Interviewer: The target is a DUF488 domain-containing protein from Chloroflexales, with this sequence: MAGERLPRGTTMIWTIYTIGYAGWASAALRDHVLALGAALVDVRIAPTSKSPQWRKEALAALMGAAYRHLPTLGNRNAFTGGPVALNDPERALPPIAALLECGPVVLLCGCADPQRCHRSVAAAFLAERLGAEVEHILAPERTNRPSEQLRLPGWE

The starting nanobody, numbered sequentially along its chain, is: QVQLVESGGGLVQAGGSLRLSCAASGFTSSTHGIAWFRRAPGKEREFVAVIRGFRRPAFYTDSVKGRFTISRDHAKNTVSLQMNSLRPEDTAVYYCATYSKSSGLLYWGQGTRVTVSA

Predicted complex (target, then binder):
């Protein structure tokens, strides 16, 4: 394998990203996750949606082996309202650490705003326990910037 | 600002080889990966391969595994895609892309055309 080997002694920084699928086209979300070289980790306690492209089966088909569902990082109060209460986050530590050895992790839920979403609570828990940095990726319309348009030479 | 410029495309016969390069300009260090995508005529863009920062293995889509190799030259700040055993279905415009933390968006190069003839 012609994979890259880096010098010994270089500090590795693990990164946990979060994405809420509100405001995304599913292909664009896929492209972002794949361009990061990341696994997509679905942290919804129940991975359902009125929009079929965001259901577990559709995400698994879209992402293939890069998709995981970890309800242990889900919000027990997702359907009852109350404060965020992570399901069983200690049990998520081994599988998340294993994924981080291979590349970054993107935690997925439905909300547009990470500030009031359980994905931020899950990311903070993981970052503290695993020594990772956290970055929240916002949908293009929420960055207050024009959507990036792909201009393909000769194909427009 | 990061700019990505692809090069190395061309016409090649099936079974042949081609090496694409993606040059990044500006001070990108990049702890983020640099990925290759491709778009064949009339089809949606598809992921090909990504190489990430320090100590991460490369990742490939299944249809190119074993035939394509992505590599990175840190000194030149370039990423290459070595494409062997090319097939007509590899015909596409190939783009490199990287995630930009400052914009929250993917930045794309202009693309380089690869045509694989029977």
């Amino acid at each position: 394998m012609a994979g890259e080997r880096l010098p010994r002694g270089t500090t590795m920084i693990w990164t946990i990203y979060t994405i809420g699928y509100a405001g995304w086209a599913s292909a664009a979300l896929r492209d972002h996750v794949l361009a990061l070289g990341a696994a997509l980790v679905d942290v919804r306690i129940a991975p359902t949606s009125k929009s079929p492209q965001w259901r577990k089966e559709a995400l698994a088909a879209l992402m293939g082996a890069a998709y995981r569902h970890l309800p242990t990082l889900g919000n027990r109060n997702a359907f009852t309202g109350g404060p965020v209460a992570l399901n069983d986050p200690e049990r998520a530590l081994p599988p998340i650490a294993a994924l981080l050895e291979c590349g970054p992790v993107v935690l997925l839920c439905g909300c547009a705003d990470p500030q009031r979403c359980h994905r931020s609570v899950a990311a903070a828990f993981l970052a503290e326990r695993l020594g990772a940095e956290v970055e929240h990726i916002l949908a293009p319309e929420r960055t207050n910037r024009p959507s990036e348009q792909l201009r393909l030479p000769g194909w427009e | 600002q990061v700019q990505l410029v692809e090069s190395g495309g061309g016409l090649v016969q099936a079974g042949g080889s081609l090496r694409l390069s993606c040059a990044a300009s500006g001070f990108t260090s990049s702890t983020h990966g640099i990925a290759w995508f491709r778009r064949a005529p009339g089809k949606e863009r598809e992921f090909v391969a990504v190489i990430r920062g320090f100590r991460r293995p490369a990742f490939y889509t299944d249809s190119v595994k074993g035939r394509f190799t992505i590599s990175r030259d840190h000194a030149k700040n370039t990423v290459s895609l070595q494409m062997n055993s090319l097939r007509p279905e590899d015909t596409a415009v190939y783009y490199c892309a990287t995630y930009s933390k400052s914009s929250g968006l993917l930045y794309w190069g202009q693309g380089t055309r690869v045509t694989v003839s029977a």

Designer: All structures and outcomes here are a model's predictions, plausible but not measured.

Interviewer: What does R52K, in the binder's CDR2, do?

Designer: Computed binding goes down sharply. R52 lies against target L36, G37 and G103 and hydrogen-bonds to the backbone of G37 and C102. With lysine, the binder cannot be placed reliably. The charge is retained, so what is probably missing is arginine's broad head, which can donate several hydrogen bonds.

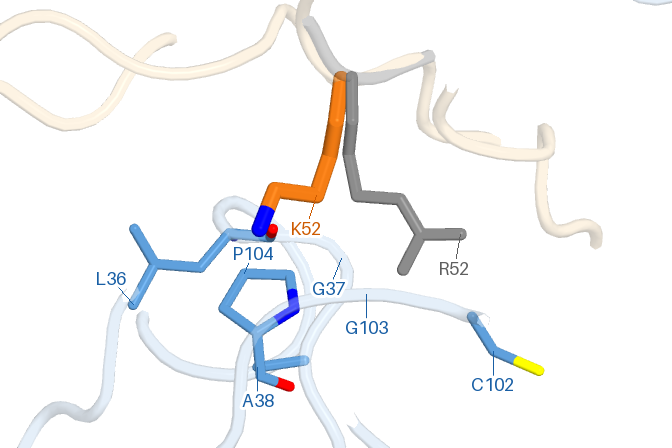
R52K, overlaid on the earlier pose near target L36, G37, C102 and G103, with the old side chain gray, the new one orange and target residues blue. In every panel, a dashed line is a polar contact in that particular model; the discussion ignores those that don't recur across predictions.

Interviewer: And R55Y, in the same loop?

Designer: The modelled interface deteriorates badly. R55 only grazes target M12, yet the tyrosine mutant has no dependable pose. So faint a contact doesn't explain so large a loss.

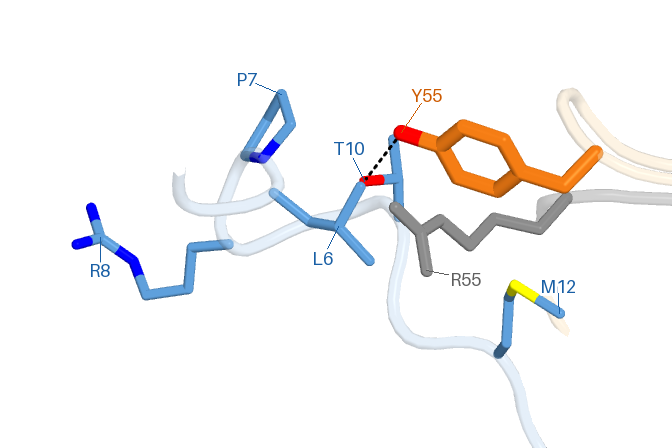
R55Y beside target L6, R8 and M12.

Interviewer: What about L105R, in CDR3?

Designer: Computed binding goes up a great deal, and this becomes the working design. L105 rests on target P140, whereas the arginine just brushes target H32. Binder W108 also loses its contact with target L150. Arginine tolerates solvent better than leucine, but the contacts themselves don't account for the gain.

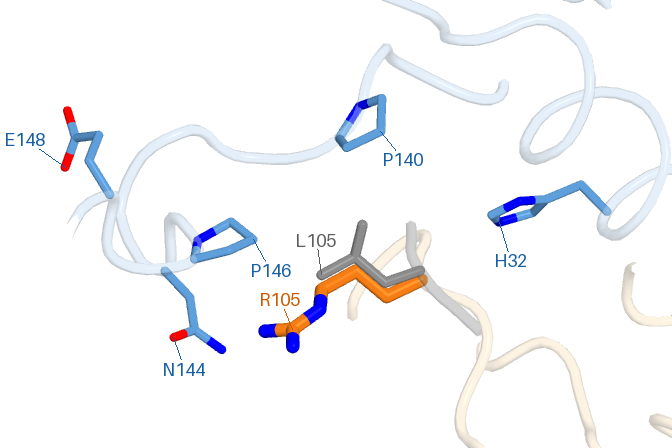
L105R with target H32, P140 and E148.

Interviewer: How does P57N, in CDR2, fare?

Designer: It lowers computed binding. The proline has no lasting target contact, and the asparagine gains a hydrogen bond to the backbone of target C102. However, the binder moves, and its R56 loses a bond to the backbone of target L100. That exchange may cost more than it brings.

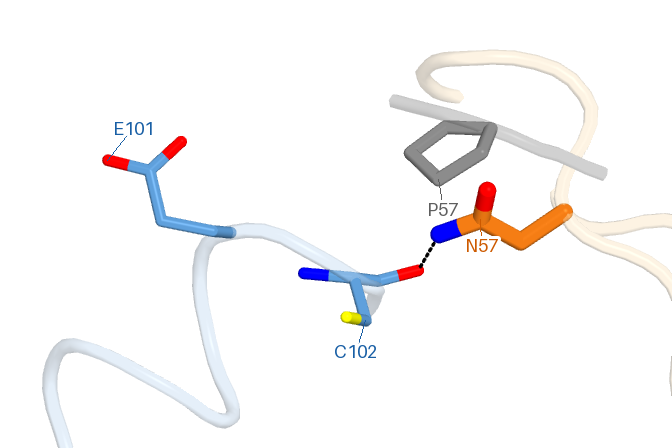
P57N next to target E101 and C102.

Interviewer: What happens with R56G?

Designer: The modelled interface deteriorates. Besides bonding to target L100, R56 lies against target C102 and G103. Glycine keeps none of these contacts and the pose changes, so the likely cause is their loss without any replacement.

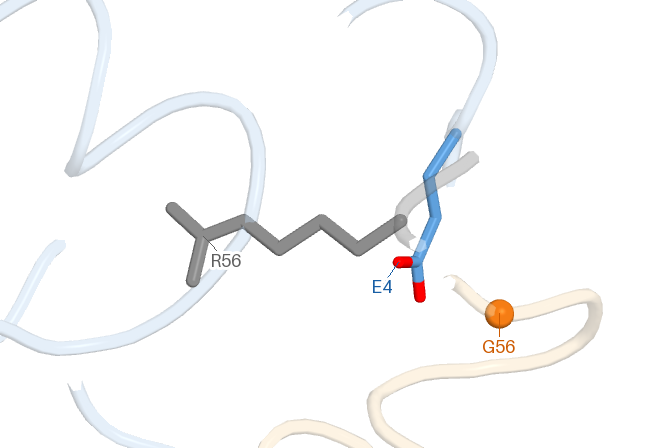
R56G near target E4, with the old binder overlaid on the new pose.

Interviewer: And G33S, in CDR1?

Designer: The modelled interface improves, and the change joins L105R in the working design. Glycine hardly reaches target A35, while serine sits against target L36 and hydrogen-bonds to its backbone. A small hydroxyl side chain seems well suited to the end of this helix, where backbone groups can lack partners.

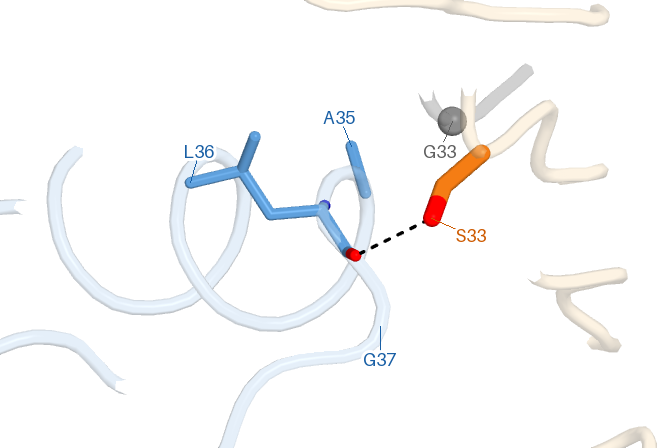
G33S beside target A35, L36 and G37.

Interviewer: What does R56D do in CDR2?

Designer: Computed binding goes down. The bond to target L100 and the packing against C102 and G103 disappear, and the binder repositions. Aspartate is short and cannot donate a hydrogen bond to a backbone carbonyl, so, like glycine, it probably offers no substitute for the arginine.

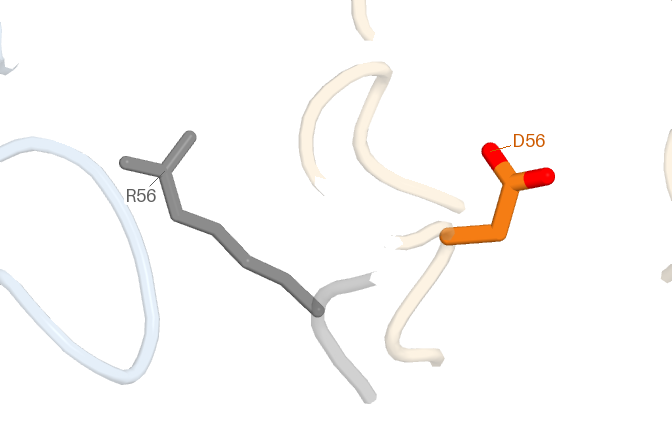
R56D, with the old binder overlaid on the new pose and no target residue near enough to draw.

Interviewer: How about K101G, in CDR3?

Designer: Computed binding holds about level, and the working design keeps lysine. K101 forms a salt bridge with target E133 and leans on E135, while glycine retains only a glancing contact with E135. The bridge apparently adds little, as is common when water competes for the charges.

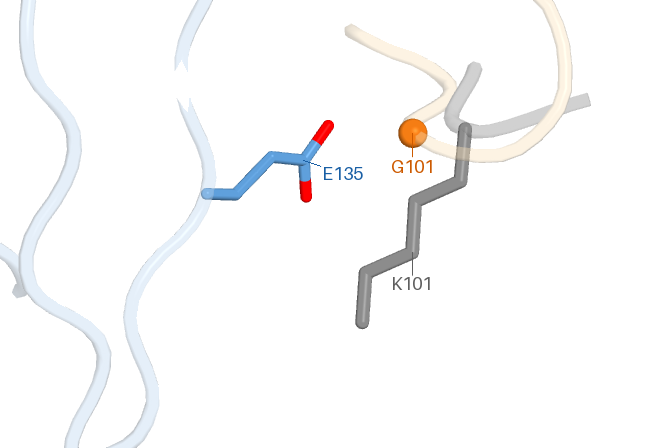
K101G near target E135, with the old binder overlaid on the new pose.

Interviewer: And F54H, in CDR2?

Designer: The modelled interface is essentially unchanged, so phenylalanine stays. F54 has no consistent target contact in the working design, and histidine only skims target M12. Neither ring seems to bear much load in this pose.

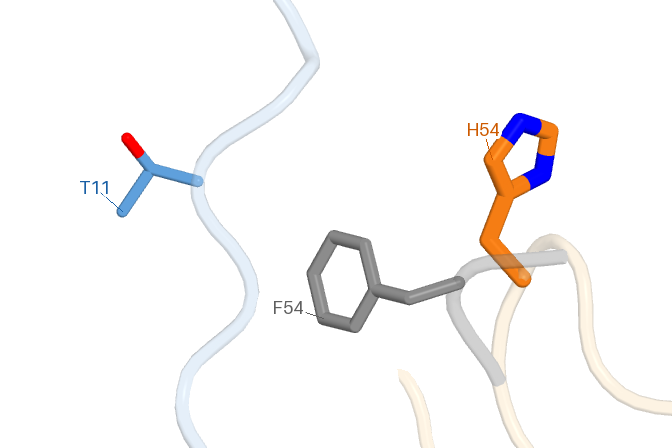
F54H beside target T11.

Interviewer: What comes of V50M/R55L, both in CDR2?

Designer: Computed binding falls steeply, and no trustworthy pose emerges. V50 fits against target G37, and R55 lies against target R8 despite their like charges. Leucine would remove that repulsion, but methionine may be too long for a spot so close to the target's backbone. With both changed together, neither can be singled out.

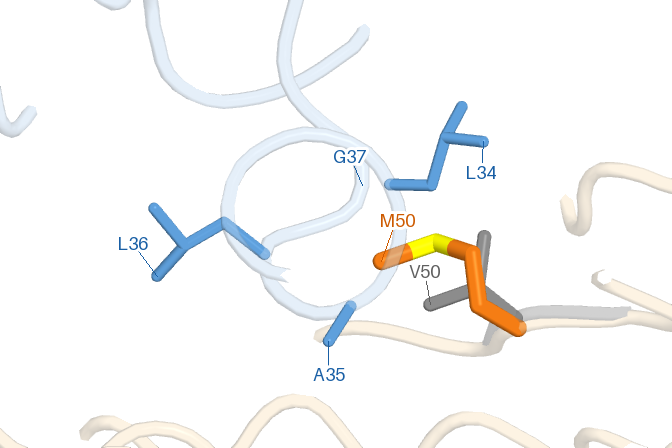
V50M, overlaid on the earlier pose near target L34, A35, L36 and G37.

Interviewer: What about R56G/P57N, in that same loop?

Designer: Computed binding goes up, and both changes enter the working design. Glycine gives up the arginine's contacts with target L100, C102 and G103, while N57 bonds to the backbone of C102, which proline only grazed. The binder settles differently, bringing its F54 onto target I13 and its R55 onto target M12.

Each change alone lowered computed binding, though that was before G33S. One reading is that glycine's flexibility lets the loop make good use of the asparagine's bond.

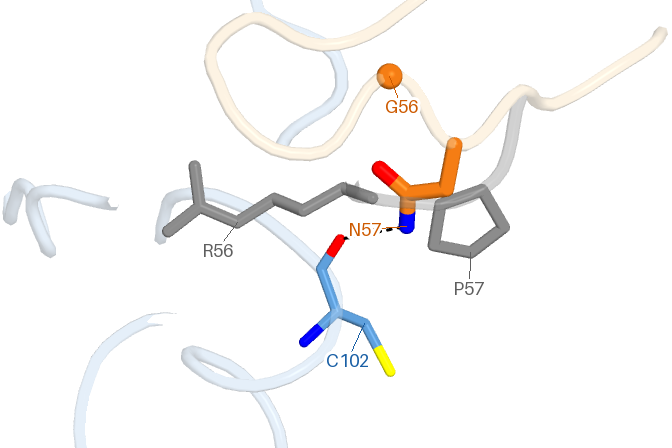
R56G/P57N near target C102, with the old binder overlaid on the new pose.

Interviewer: What does S33T do in CDR1?

Designer: The modelled interface deteriorates. Threonine still touches target L36 but loses serine's hydrogen bond to its backbone. As the pose adjusts, binder R52 gains target G103 and binder F54 leaves target I13. The extra methyl group may keep the hydroxyl from lining up.

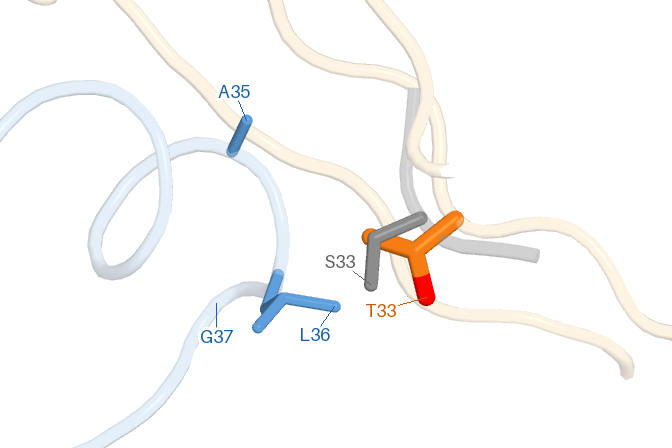
S33T with target A35, L36 and G37.

Interviewer: And Y99S, in CDR3?

Designer: There is little difference in computed binding, and tyrosine is retained. Y99 nestles among target Y17, L36, E135 and I137 and hydrogen-bonds to E135. Serine instead bonds to target H32 and touches H32 and L36.

The binder also moves. Its K101 leaves target E135, its R52 reaches target G103, and its S102 and G104 form backbone-to-backbone hydrogen bonds with target L138. These new contacts plausibly make up for the missing ring.

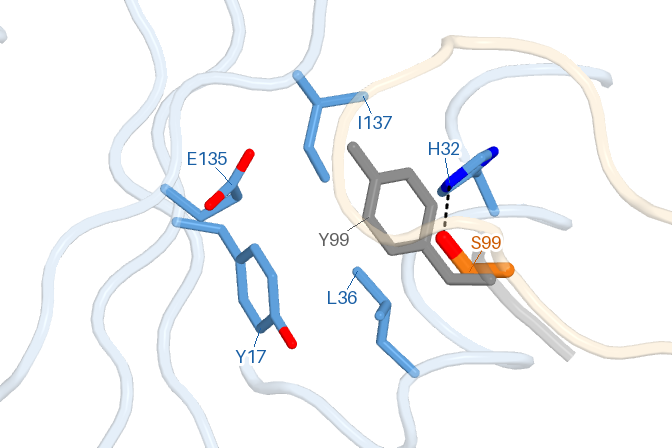
Y99S among target Y17, H32, L36, E135 and I137.

Interviewer: How does the CDR1 mutant S33M fare?

Designer: Computed binding goes down heavily. Serine packs and bonds at target L36, but with methionine the model finds no convincing placement. A long side chain without a hydroxyl probably both crowds the helix end and forfeits the bond.

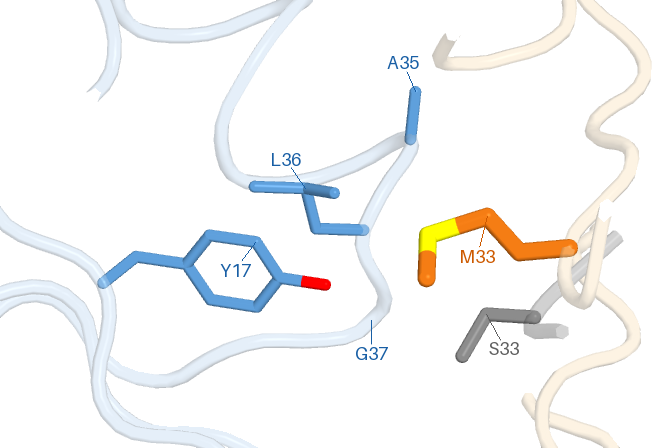
S33M near target Y17, A35, L36 and G37.

Interviewer: What about N57D, in CDR2?

Designer: This change makes the modelled interface deteriorate. The hydrogen bond to the backbone of target C102 fades to a faint touch, and the binder shifts. Aspartate has nearly asparagine's shape but lacks its amide donor, which suggests that donation matters here. The added negative charge may also be unwelcome.

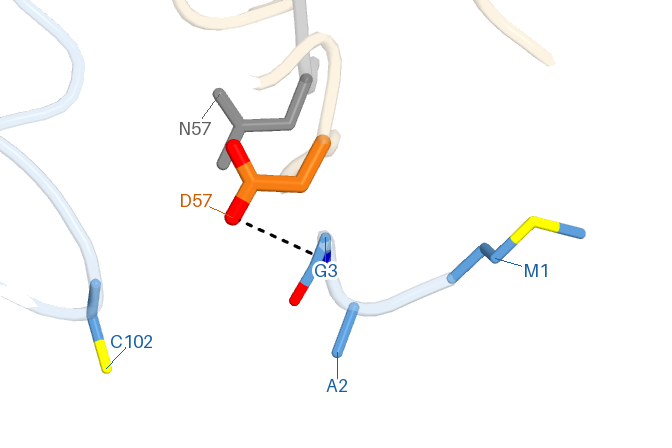
N57D with target M1, A2, G3 and C102.

Interviewer: And S33K/V50F, across CDR1 and CDR2?

Designer: A large drop in computed binding follows, with no reliable pose. S33 and V50 meet adjacent target residues, L36 and G37, and both replacements are much bigger. Crowding is a reasonable guess, although this mutant cannot show how much each change contributes.

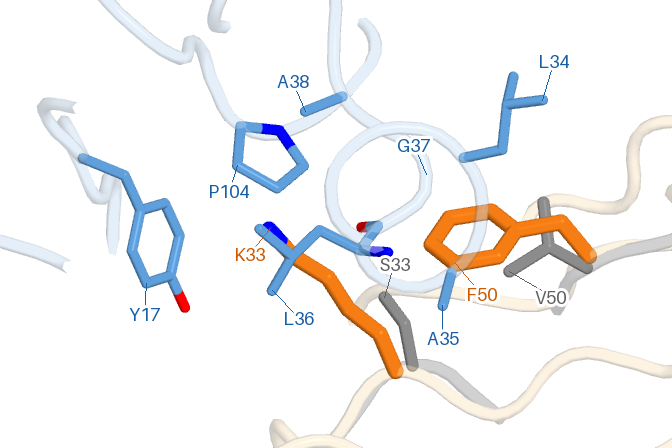
S33K/V50F, overlaid on the earlier pose near target Y17, L36, G37 and P104.

Interviewer: What happens with S33P, in CDR1?

Designer: Computed binding goes down. Proline stays against target L36 but has no hydroxyl for the backbone bond. In the altered pose, binder R52 trades packing against target C102 for P104, while binder F54 and R55 lose target I13 and M12, respectively. As with threonine, merely touching L36 seems not to match serine's bond.

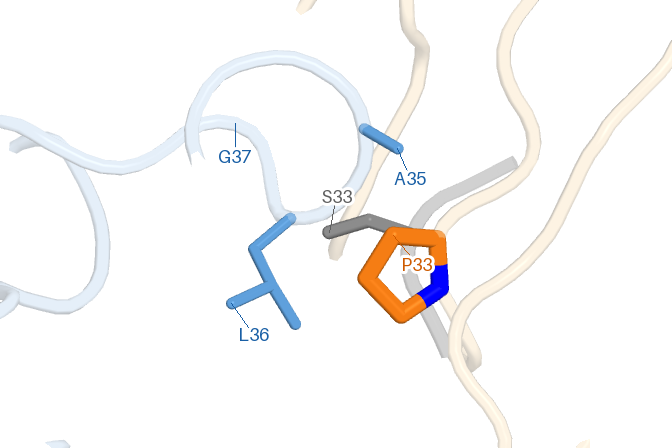
S33P beside target A35, L36 and G37.

Interviewer: And Y99F, in CDR3?

Designer: The modelled interface deteriorates. Phenylalanine keeps target Y17, L36 and I137 and adds H32, but loses both the packing and the hydrogen bond with E135. Tyrosine and serine each find a hydrogen-bond partner from this position, so a hydroxyl may matter more than the ring.

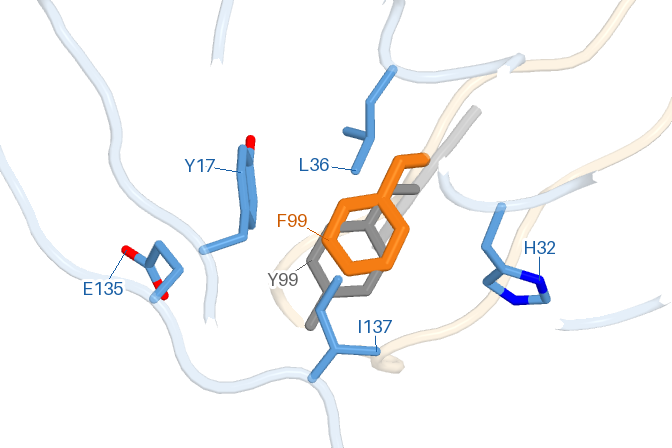
Y99F among target Y17, H32, L36, E135 and I137.

Interviewer: Which design comes out best overall?

Designer: The one carrying G33S/R56G/P57N/L105R. Its computed binding is far above the start's, and its interface is predicted with confidence. Its sequence is: QVQLVESGGGLVQAGGSLRLSCAASGFTSSTHSIAWFRRAPGKEREFVAVIRGFRGNAFYTDSVKGRFTISRDHAKNTVSLQMNSLRPEDTAVYYCATYSKSSGRLYWGQGTRVTVSA

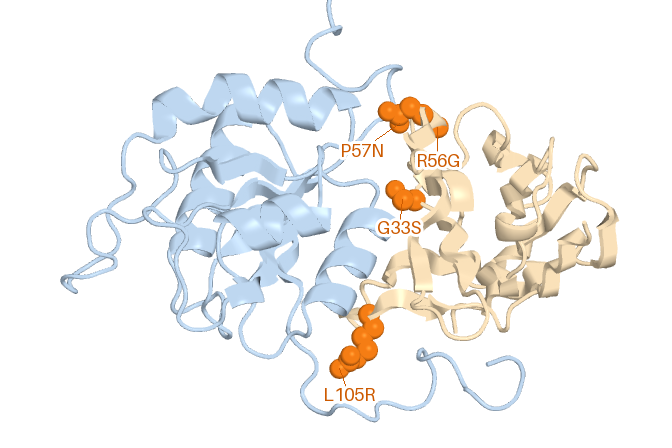
The whole final complex, with the target pale blue, the binder pale orange and side chains that differ from the start as orange spheres.

Interviewer: So what does this target want from a binder?

Designer: The predictions favor hydrogen bonds to its backbone where two helices end. That means serine at binder position 33 for target L36, arginine at 52 for target G37 and C102, and asparagine at 57 for target C102. The asparagine helps only in the mutant that also has glycine at 56; beside P57, arginine is the better choice there.

They also favor a hydroxyl at binder position 99, from tyrosine or serine, and arginine at 105, which rests on target P140 in the final model, though its advantage is unexplained. Binder A35, F37, F47 and L106 cover the target helix from D31 to A35, and binder R45 forms a salt bridge with target D31, but no mutant probes these positions. Binder positions 54 and 101 each tolerate the one replacement tried.

The predictions argue against bulk at binder position 33, and possibly at 50, and against tyrosine at 55. They also warn against trusting close resemblance: R52K, S33T, N57D and Y99F each alter a hydrogen-bonding side chain only modestly, and each lowers computed binding.